The target here was translation initiation factor 1 (IF-1) from an uncultured Caudovirales phage, and the sequence modelled may be just one domain of it. IF-1 is a small protein that binds the small ribosomal subunit as translation begins. The binder was an antibody Fv, a heavy and a light variable domain, and residues are numbered sequentially along each chain. The structures were modelled, and every statement about binding is a prediction drawn from those models, not a measurement.

Target sequence: MSKEDVMLLEGFVEELLPNAMFRVRVENMEKLVLGHLSGKMRKNNIKVLAGDEVDIEFSPYDLSRGRIVRRR

Starting binder: VH: EVQLQQSGAELVKPGSSVKISCKTSGDTFTDSIINWVKQSHGKSLEWIGNILASNGNTRYNQKFKGKATLTVDKSSSTAYIQLNSLTSEDSAVYYCARQSTIPDDDSSEYRIYWGQGTTLTVSS VL: DIVMTQSPASLSASVGDTVTITCRASEFDVAWVTWYQQKQGGSPQLLVYAAALLADAVPSRFSGSGSGTQFSLKINRLQPEDFGTYYCQHDERPPFAFGGGTKLEIK

Here is the predicted structure of the unmutated complex.
């Protein structure tokens, strides 16, 4: 496999963490996940705050953490 | 408390095979991904591959494809690494390391648990 | 493949010192970096995940930082129990490479 599959889900940012990390509420997940801003969002100076809705990507191998690719 | 217990040290001849076990306790095995790591004397750690305990899906470091085979037995909560066609280059300490594939709790605790290591010596 | 270049390879320090260990990723936009401590005779133990978040029960004198390509582990006010070997690892995509390690020895 030259490329890993990803799952794109919608999330709600509940908490900001150090180093551009976030705790994110995702529908159908009982517990919060850990999210980080994508490099594209960081390069474009897109800020994410508590209360924002985001698109977040997950590996099927780990649903506890994902990559935030868009602020909605 | 999650604990990982690995099988004991192995002394084997070149060309043989060995199977190292990693038994987990204290947590739900099927929510786990089990990583295998090689540590050669005087060298850094090398990631061999991992296996998703729920369905047996594997990912391998290409360096170890054909050398290592990862399996799980859900009924005994045990992961295995089989190493084939052993040479002296395979002598090392082998670790299993377990992490959850789902969020552990809302307290933001990230947890990874390591086995005690299994020393493999391949000598002629 | 993403390579993690860790420096220094060894470091001598005294109890009470502050030390910094670095890892450089070979590709831009690495975020999932984990730091481990391995004491002689023991297994690696988690210190820091996601570059900056402390694992449970890890003393606050440990801190991690960095993003992109440059990552650091800082240990303030070194204690006798802090001597050992430290490794970084990225967890972006397979293979999940470790840095070469930093042996922290008592001066």
């Amino acid at each position: 496999m030259s490329k890993e599959d990803v799952m794109l889900l919608e999330g709600f940012v509940e908490e900001l963490l150090p180093n551009a990390m976030f705790r994110v509420r995702v529908e159908n997940m009982e517990k919060l996940v850990l999210g980080h801003l994508s490099g594209k969002m960081r390069k474009n100076n897109i800020k994410v705050l508590a209360g924002d809705e985001v698109d977040i990507e997950f590996s099927p191998y780990d649903l506890s953490r994902g990559r935030i690719v868009r602020r909605r | 408390e999650v604990q990982l217990q690995q099988s004991g040290a192995e002394l084997v001849k070149p060309g043989s095979s060995v199977k190292i076990s990693c038994k987990t306790s204290g947590d739900t095995f099927t929510d786990s991904i089990i990583n295998w790591v090689k540590q050669s004397h005087g060298k850094s750690l090398e990631w061999i591959g991992n296996i998703l305990a729920s369905n047996g899906n594997t990912r391998y470091n290409q360096k170890f494809k054909g050398k290592a085979t990862l399996t799980v037995d859900k009924s005994s909560s045990t992961a295995y690494i089989q190493l084939n066609s052993l040479t002296s280059e395979d002598s090392a300490v082998y670790y299993c390391a377990r992490q959850s594939t789902i969020p552990d709790d809302d307290s933001s605790e990230y947890r990874i648990y390591w086995g005690q290591g299994t020393t493999l010596t391949v000598s002629s | 493949d993403i390579v993690m270049t860790q420096s220094p390879a060894s470091l001598s320090a005294s109890v009470g010192d502050t030390v910094t260990i670095t890892c450089r990723a070979s590709e831009f936009d690495v975020a999932w970096v984990t730091w481990y401590q391995q004491k002689q005779g023991g297994s690696p133990q988690l210190l820091v995940y996601a570059a900056a978040l402390l694992a449970d029960a890890v003393p606050s004198r440990f801190s991690g930082s960095g993003s992109g390509t440059q990552f650091s582990l800082k240990i303030n006010r070194l204690q006798p129990e802090d001597f050992g070997t430290y490794y970084c690892q990225h967890d972006e995509r397979p293979p999940f490479a470790f840095g070469g390690g930093t042996k922290l020895e008592i001066k």

The site on the target was a mixed surface. Strand residues Leu17, Met21, Val33 and Leu34 gave it a greasy floor, with Tyr61 and Leu63 on a neighboring loop. Around them sat basic side chains, including Arg23, Lys31, Arg42 and Arg65. In the starting model the heavy chain covered the Tyr61 loop and the Lys31 to Val33 stretch, mostly through CDR-H3. The light chain laid Trp32 over Met21, Leu34, His36 and Arg65, and its Asp91 paired with target Arg65. This starting binder was the first incumbent.

The light-chain p.Ala51Gly variant was predicted to be a drop, binding the target worse, so the starting binder stayed the incumbent. Ala51 sat in CDR-L2, where its small side chain only grazed target Asn19. The glycine could not be placed reliably, so its own contacts can't be read. Glycine makes a loop more flexible, which may have cost this one some order.

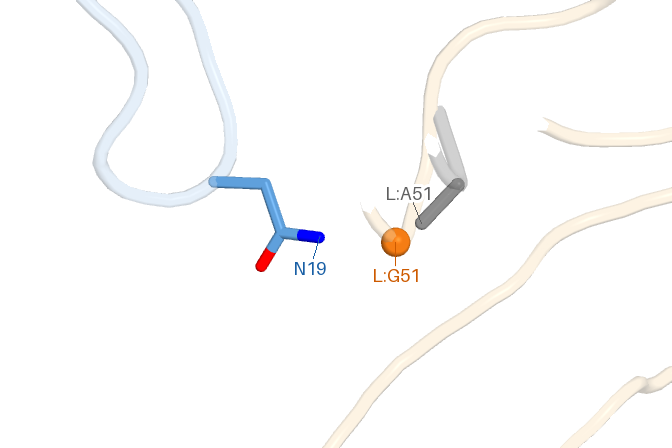
Light-chain p.Ala51Gly in close-up, with the old side chain in gray, the new one in orange and target Asn19 in blue. Each close-up shows one of several predicted models, with close polar atoms joined by dashes; only those that persist from model to model count as bonds in the text.

With heavy-chain p.Thr58Asn and p.Asp106Gly engineered in together, the target was predicted to find the binder an essentially unchanged partner, and neither swap was carried forward. Thr58, in CDR-H2, had grazed target Tyr61, and asparagine did the same. Asp106, in CDR-H3, had lightly touched Glu30, Lys31 and Leu32, and glycine held no steady contact there. The backbone pairing between heavy Thr101 and target Leu63 also disappeared from the model. Contacts so slight at both positions probably left little to lose, though the pair can't be separated.

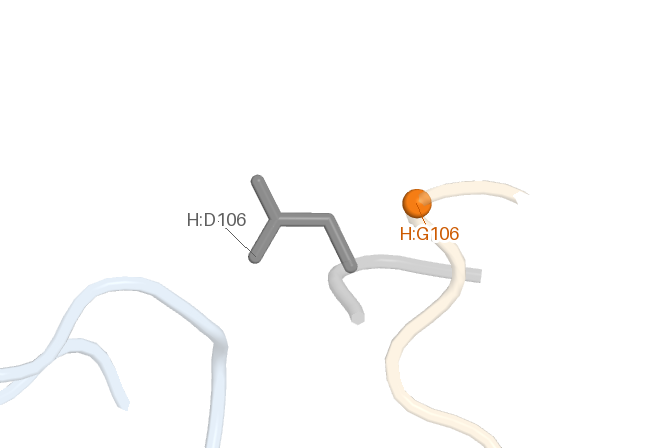
Heavy-chain p.Asp106Gly in close-up, with the old binder laid onto the new pose and no target residue near enough to draw.

Against the incumbent, heavy-chain p.Asp106Tyr likely tied on binding, and the starting binder stayed in place. The tyrosine gave up aspartate's light touches on Glu30, Lys31 and Leu32 without settling on anything steady. Elsewhere, light-chain Asp29 and Glu92 both formed salt bridges with target Arg67 in the new model. Those gains may have offset the small loss, but the contacts alone don't settle it.

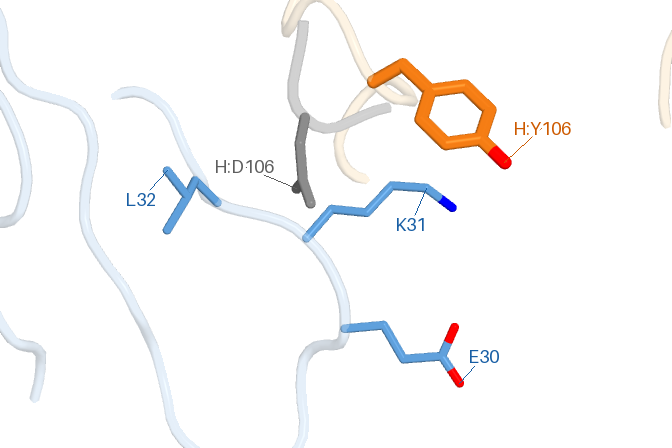
Heavy-chain p.Asp106Tyr in close-up, with target Glu30, Lys31 and Leu32.

Scoring of light-chain p.Trp32Gln against the target placed it below the incumbent in predicted binding, and the swap was dropped. Trp32, in CDR-L1, had covered Met21, Leu34, His36 and Arg65, a broad contact on the greasy floor of the site. The glutamine had no dependable position in the model. Glutamine is polar and has no aromatic ring, so it was probably a poor substitute on this surface.

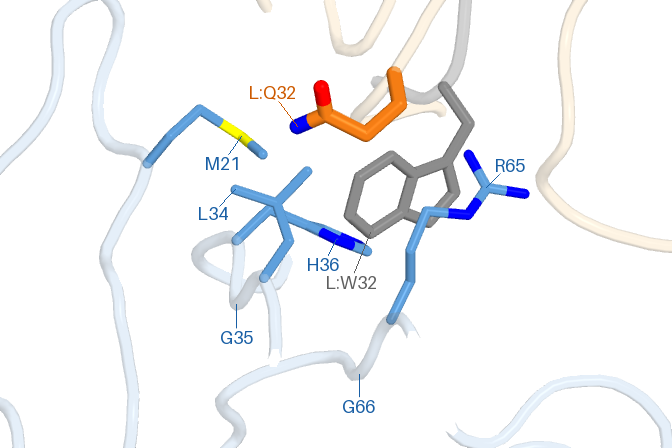
Light-chain p.Trp32Gln in close-up, with target Met21, Leu34, Gly35, His36, Arg65 and Gly66.

The heavy-chain p.Asp104Ile variant was predicted to be a keeper, binding the target far better, and it became the new incumbent. Asp104, in CDR-H3, had merely grazed target Lys31. The isoleucine grazed Lys31 and Leu32. A hydrophobic side chain may suit the neighborhood of Leu32 better than a charged one, but such a small change in contact doesn't account for so large a predicted gain.

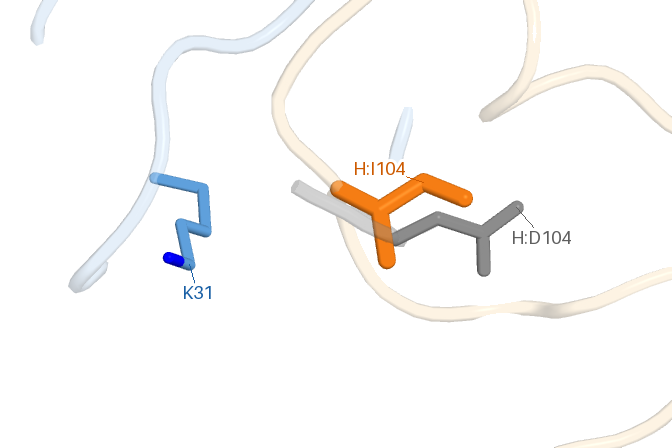
Heavy-chain p.Asp104Ile in close-up, with target Lys31.

With heavy-chain p.Thr101Asn and p.Ile102Val engineered into the Ile104 binder, the target was predicted to find it a looser partner, and both swaps were set aside. Thr101 had rested against Tyr61 and paired with Leu63 backbone to backbone. The asparagine instead used its side chain to hydrogen-bond the backbone of Leu63. Val102 brushed Leu63 and Ser64, where Ile102 had brushed only Ser64. Nearby, heavy Ile33 moved from Tyr61 to Asp62, and heavy Pro103 let go of Ser64. The disturbed packing fits the predicted loss, but this design can't say which swap caused it.

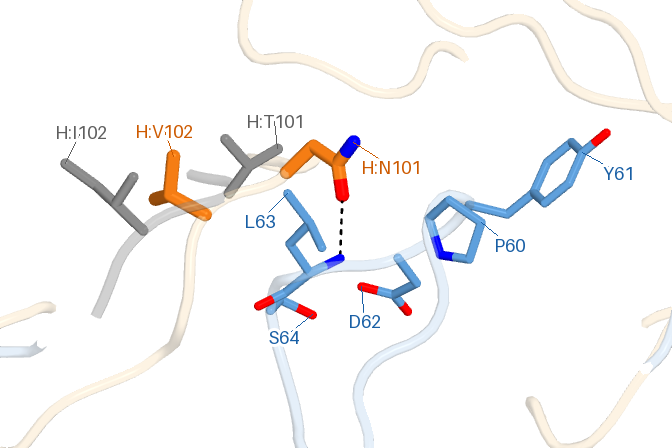
Heavy-chain p.Thr101Asn and p.Ile102Val in close-up, with target Pro60, Tyr61, Asp62, Leu63 and Ser64.

Against the incumbent, heavy-chain p.Ile102Val on its own likely lost on binding, and Ile102 was kept. The valine therefore looked sufficient to weaken the predicted binding without Asn101, whose own effect stayed unknown. Both side chains only brushed target Ser64, so the contacts explain little. Valine is smaller than isoleucine, and the loop may have missed the extra bulk.

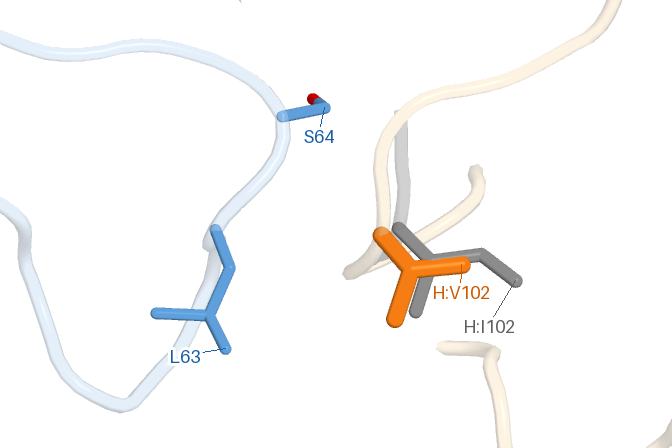
Heavy-chain p.Ile102Val in close-up, with target Leu63 and Ser64.

Scoring of light-chain p.Arg93Tyr against the target placed it above the incumbent in predicted binding, so Tyr93 joined Ile104 in the new incumbent. Arg93, in CDR-L3, had made no steady contact, while the tyrosine rested against target Ser2. The heavy chain also tightened its hold, with Pro103 now against Leu32 and the backbone of Asp106 hydrogen-bonded to Arg23. Lys3 lies next to Ser2 in the target chain, so removing a positive charge here may have helped.

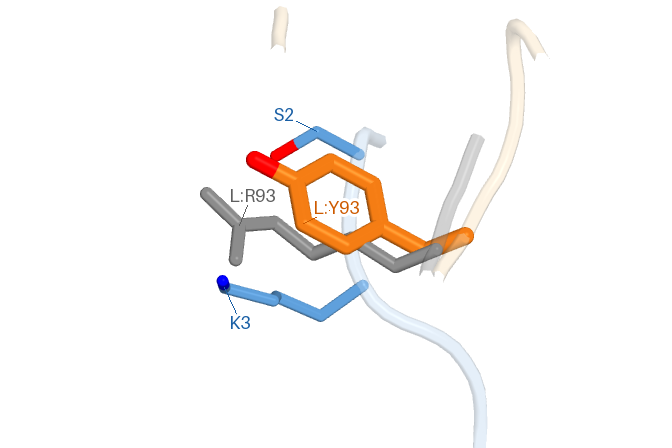
Light-chain p.Arg93Tyr in close-up, with target Ser2 and Lys3.

The heavy-chain p.Asp105Leu variant was predicted to be a clear drop, binding the target far worse, and Asp105 stayed. Aspartate and leucine alike grazed Lys31 and Leu32. The differences lay next door, where Pro103 shifted from Leu32 to Leu63 and Asp106 lost both its backbone hydrogen bond to Arg23 and its contact with Leu32. Leucine also removed a negative charge close to Lys31, a plausible part of the cost.

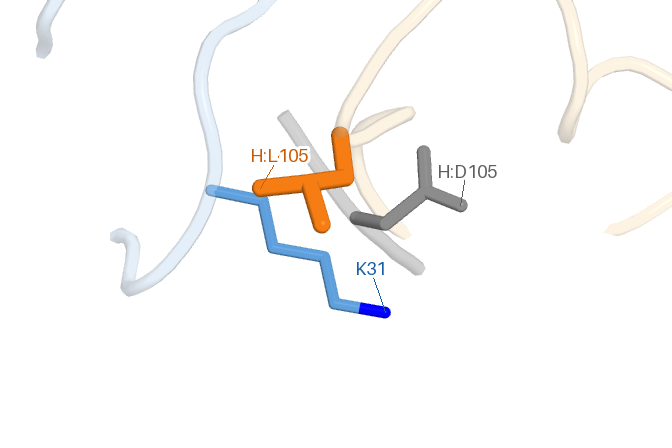
Heavy-chain p.Asp105Leu in close-up, with target Lys31.

With heavy-chain p.Thr101Ser engineered into the binder, the target was predicted to find it an unchanged partner, and the incumbent kept its threonine. Serine preserved the backbone pairing with Leu63 but gave up threonine's contact with Tyr61, while heavy Ile33 moved from Tyr61 to Asp62. Serine is threonine without a methyl group, and that methyl seemed to matter little here.

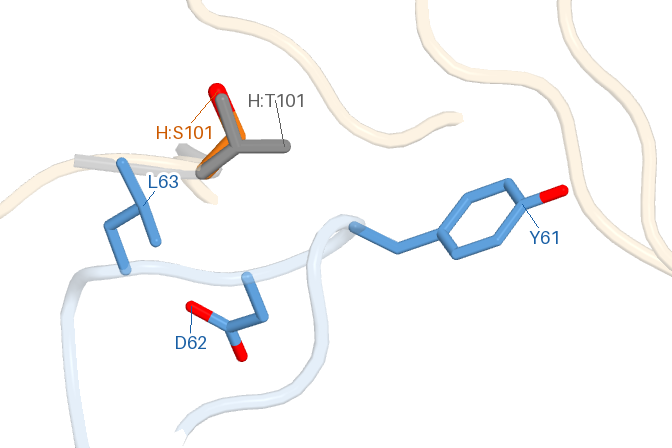
Heavy-chain p.Thr101Ser in close-up, with target Tyr61, Asp62 and Leu63.

Against the incumbent, heavy-chain p.Leu52Ile combined with light-chain p.Tyr93Thr likely lost on binding by a wide margin, and neither swap was kept. Leu52, in CDR-H2, had packed against Tyr61, and so did the isoleucine. Its neighbors Ile33 and Arg59, however, both came away from that ring. On the light chain, Thr93 grazed Met1 where Tyr93 had rested on Ser2. The smaller threonine offered less surface, but the two swaps came together and their shares can't be divided.

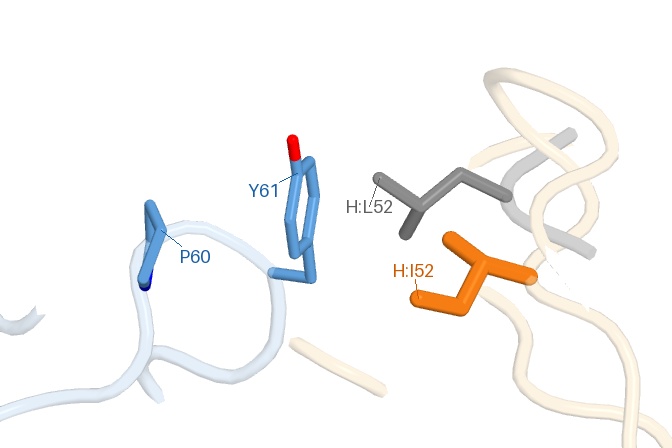
Heavy-chain p.Leu52Ile in close-up, with target Pro60 and Tyr61.

Scoring of heavy-chain p.Tyr110Gln together with light-chain p.Tyr93Glu placed the design above the incumbent in predicted binding, and both swaps were carried forward. Residue 110, in CDR-H3, had no steady contact with the target before or after. Glu93 grazed Met1 in place of tyrosine's contact with Ser2. Elsewhere, heavy Asp106 formed a salt bridge with Arg23, and Pro103 gained Met29 and Leu63 while losing Leu32. Glutamate's negative charge may suit a stretch that includes Lys3, though neither swap was tested alone.

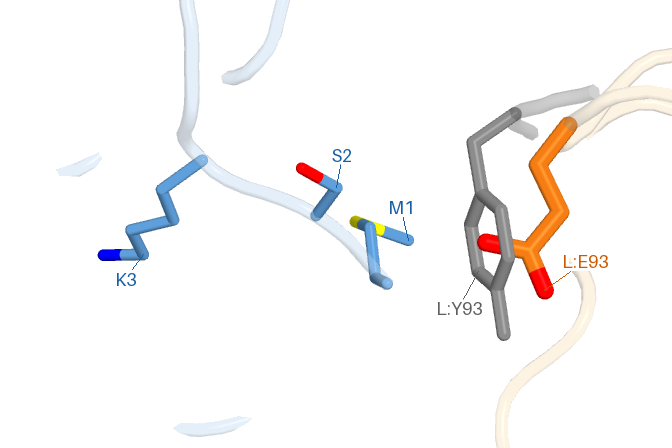
Light-chain p.Tyr93Glu in close-up, with target Met1, Ser2 and Lys3.

The variant pairing heavy-chain p.Pro103Ala with light-chain p.Trp32Phe was predicted to be a severe drop, binding the target far worse, and the incumbent stood. Pro103 had touched Met29, Lys31, Val33, Leu63 and Ser64, but the smaller alanine kept only Lys31. Phe32 held all of tryptophan's partners, Met21, Leu34, His36 and Arg65. Heavy Asp106, Glu109 and Arg111 also lost their polar links to Arg23, Lys31 and Ser64, respectively. The contacts point toward alanine's lost surface, without clearing the phenylalanine.

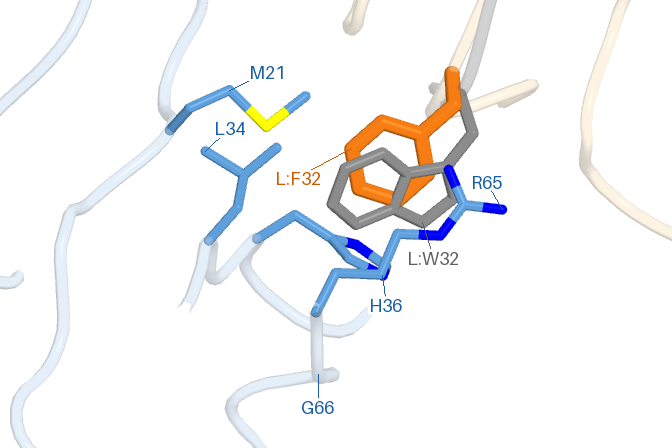
Light-chain p.Trp32Phe in close-up, with target Met21, Leu34, His36, Arg65 and Gly66.

With heavy-chain p.Thr58Arg engineered into the binder, the target was predicted to find it an unchanged partner, and Thr58 remained. Threonine and arginine both barely reached Tyr61. A side chain at the rim of the contact probably has little influence, even when it gains a charge.

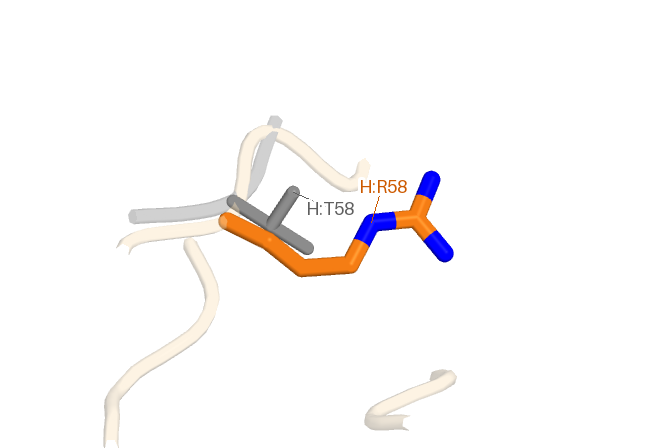
Heavy-chain p.Thr58Arg in close-up, with no target residue near enough to draw.

Against the incumbent, heavy-chain p.Asp105Phe likely lost on binding, and aspartate was retained again. The phenylalanine brushed Lys31 and Leu32, where Asp105 had brushed Lys31 alone. Light-chain Asp29 gained a hydrogen bond to the backbone of Gly39, but heavy Asp106, Glu109 and Arg111 lost their links to Arg23, Lys31 and Ser64. As with leucine, a negative charge near Lys31 had given way to a hydrophobic side chain, which probably suited the spot less well.

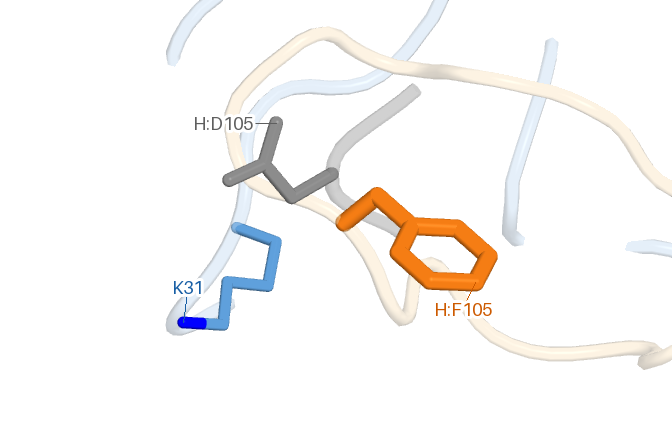
Heavy-chain p.Asp105Phe in close-up, with target Lys31.

Scoring of heavy-chain p.Leu52Val against the target placed it far below the incumbent in predicted binding, and Leu52 was kept. Valine still packed against Tyr61, but heavy Arg111 lost its hydrogen bond to Ser64 and light Tyr49 lost its own to Arg23. Valine, like isoleucine, branches right beside the backbone, and that shape may fit poorly here. This time no second swap shared the blame.

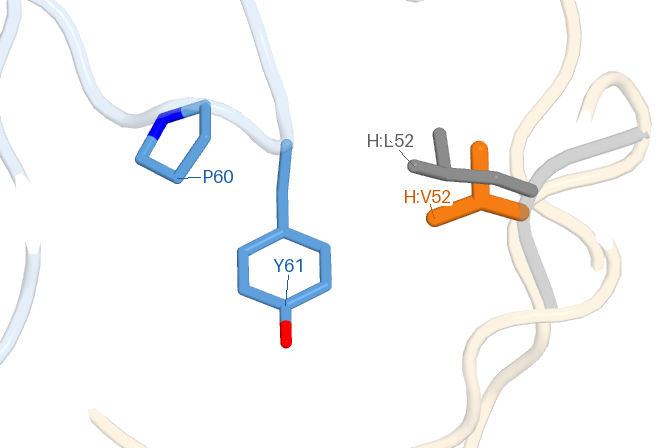
Heavy-chain p.Leu52Val in close-up, with target Pro60 and Tyr61.

The heavy-chain p.Thr58Asp variant was predicted to bring no gain and no loss, so the incumbent was left as it was. Aspartate gave up threonine's faint touch on Tyr61 and found no steady contact of its own. That touch was probably too slight to matter.

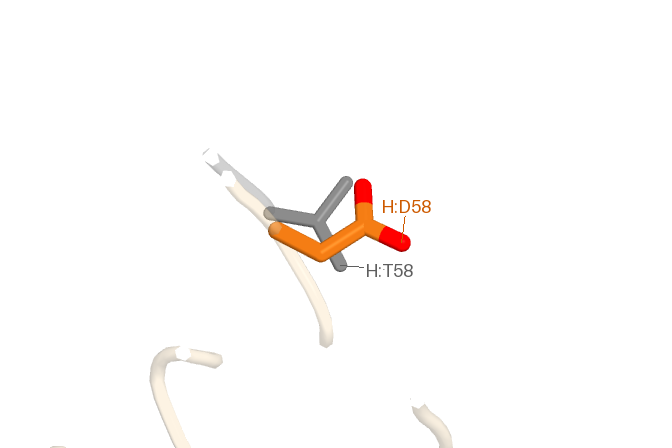
Heavy-chain p.Thr58Asp in close-up, with no target residue near enough to draw.

The best design overall was therefore the incumbent carrying heavy-chain p.Asp104Ile and p.Tyr110Gln and light-chain p.Arg93Glu, predicted to bind far better than the starting binder.

Final binder: VH: EVQLQQSGAELVKPGSSVKISCKTSGDTFTDSIINWVKQSHGKSLEWIGNILASNGNTRYNQKFKGKATLTVDKSSSTAYIQLNSLTSEDSAVYYCARQSTIPIDDSSEQRIYWGQGTTLTVSS VL: DIVMTQSPASLSASVGDTVTITCRASEFDVAWVTWYQQKQGGSPQLLVYAAALLADAVPSRFSGSGSGTQFSLKINRLQPEDFGTYYCQHDEEPPFAFGGGTKLEIK

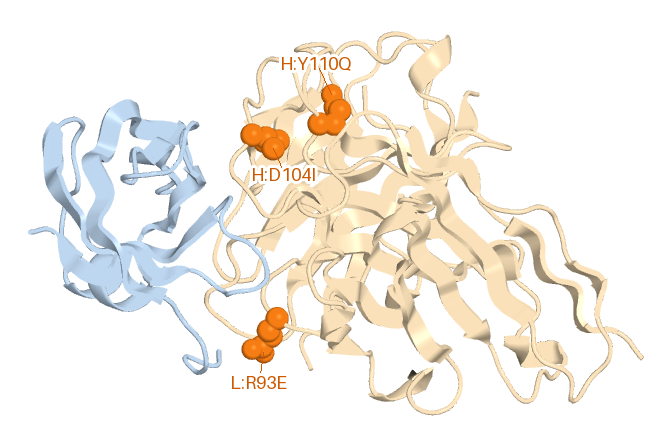
The whole final complex, with the target in pale blue, the binder in pale orange and the side chains that differ from the start shown as orange spheres.

Taken together, the predictions favored a binder that grips the Tyr61 loop and the Lys31 to Leu34 strand with the heavy chain while the light chain covers Met21, Leu34 and His36. At heavy position 52 they favored leucine against Tyr61. Valine alone was costly, and isoleucine fared badly in company with another swap. In CDR-H3 they favored isoleucine over valine at 102 and isoleucine over aspartate at 104. Proline at 103 made broad contact, and its replacement by alanine coincided with a large predicted loss, though Trp32 changed in the same design.

Charge called for more care. Aspartate at heavy 105 was preferred to leucine and phenylalanine, so a hydrophobic side chain is best avoided there, even though one was welcome next door at 104. Asp106 paired with Arg23 in the final model, yet glycine and tyrosine had been tolerated there in the starting binder, so its value in the final design remains untested. Glu109 facing Lys31 and light Asp91 facing Arg65 look sensible for a basic surface, but neither was varied.

On the light chain, the predictions favored a large aromatic at 32. Glutamine did poorly, and phenylalanine kept the contacts but was never judged alone. Alanine was preferred to glycine at 51. At 93, arginine was the one to avoid: tyrosine improved on it, and glutamate came out ahead of tyrosine, albeit alongside the change at heavy 110. Heavy 58 tolerated arginine and aspartate, and asparagine in a paired design, so it offers freedom more than grip. Heavy 101 accepted serine, which kept the backbone pairing with Leu63, while asparagine remains unresolved.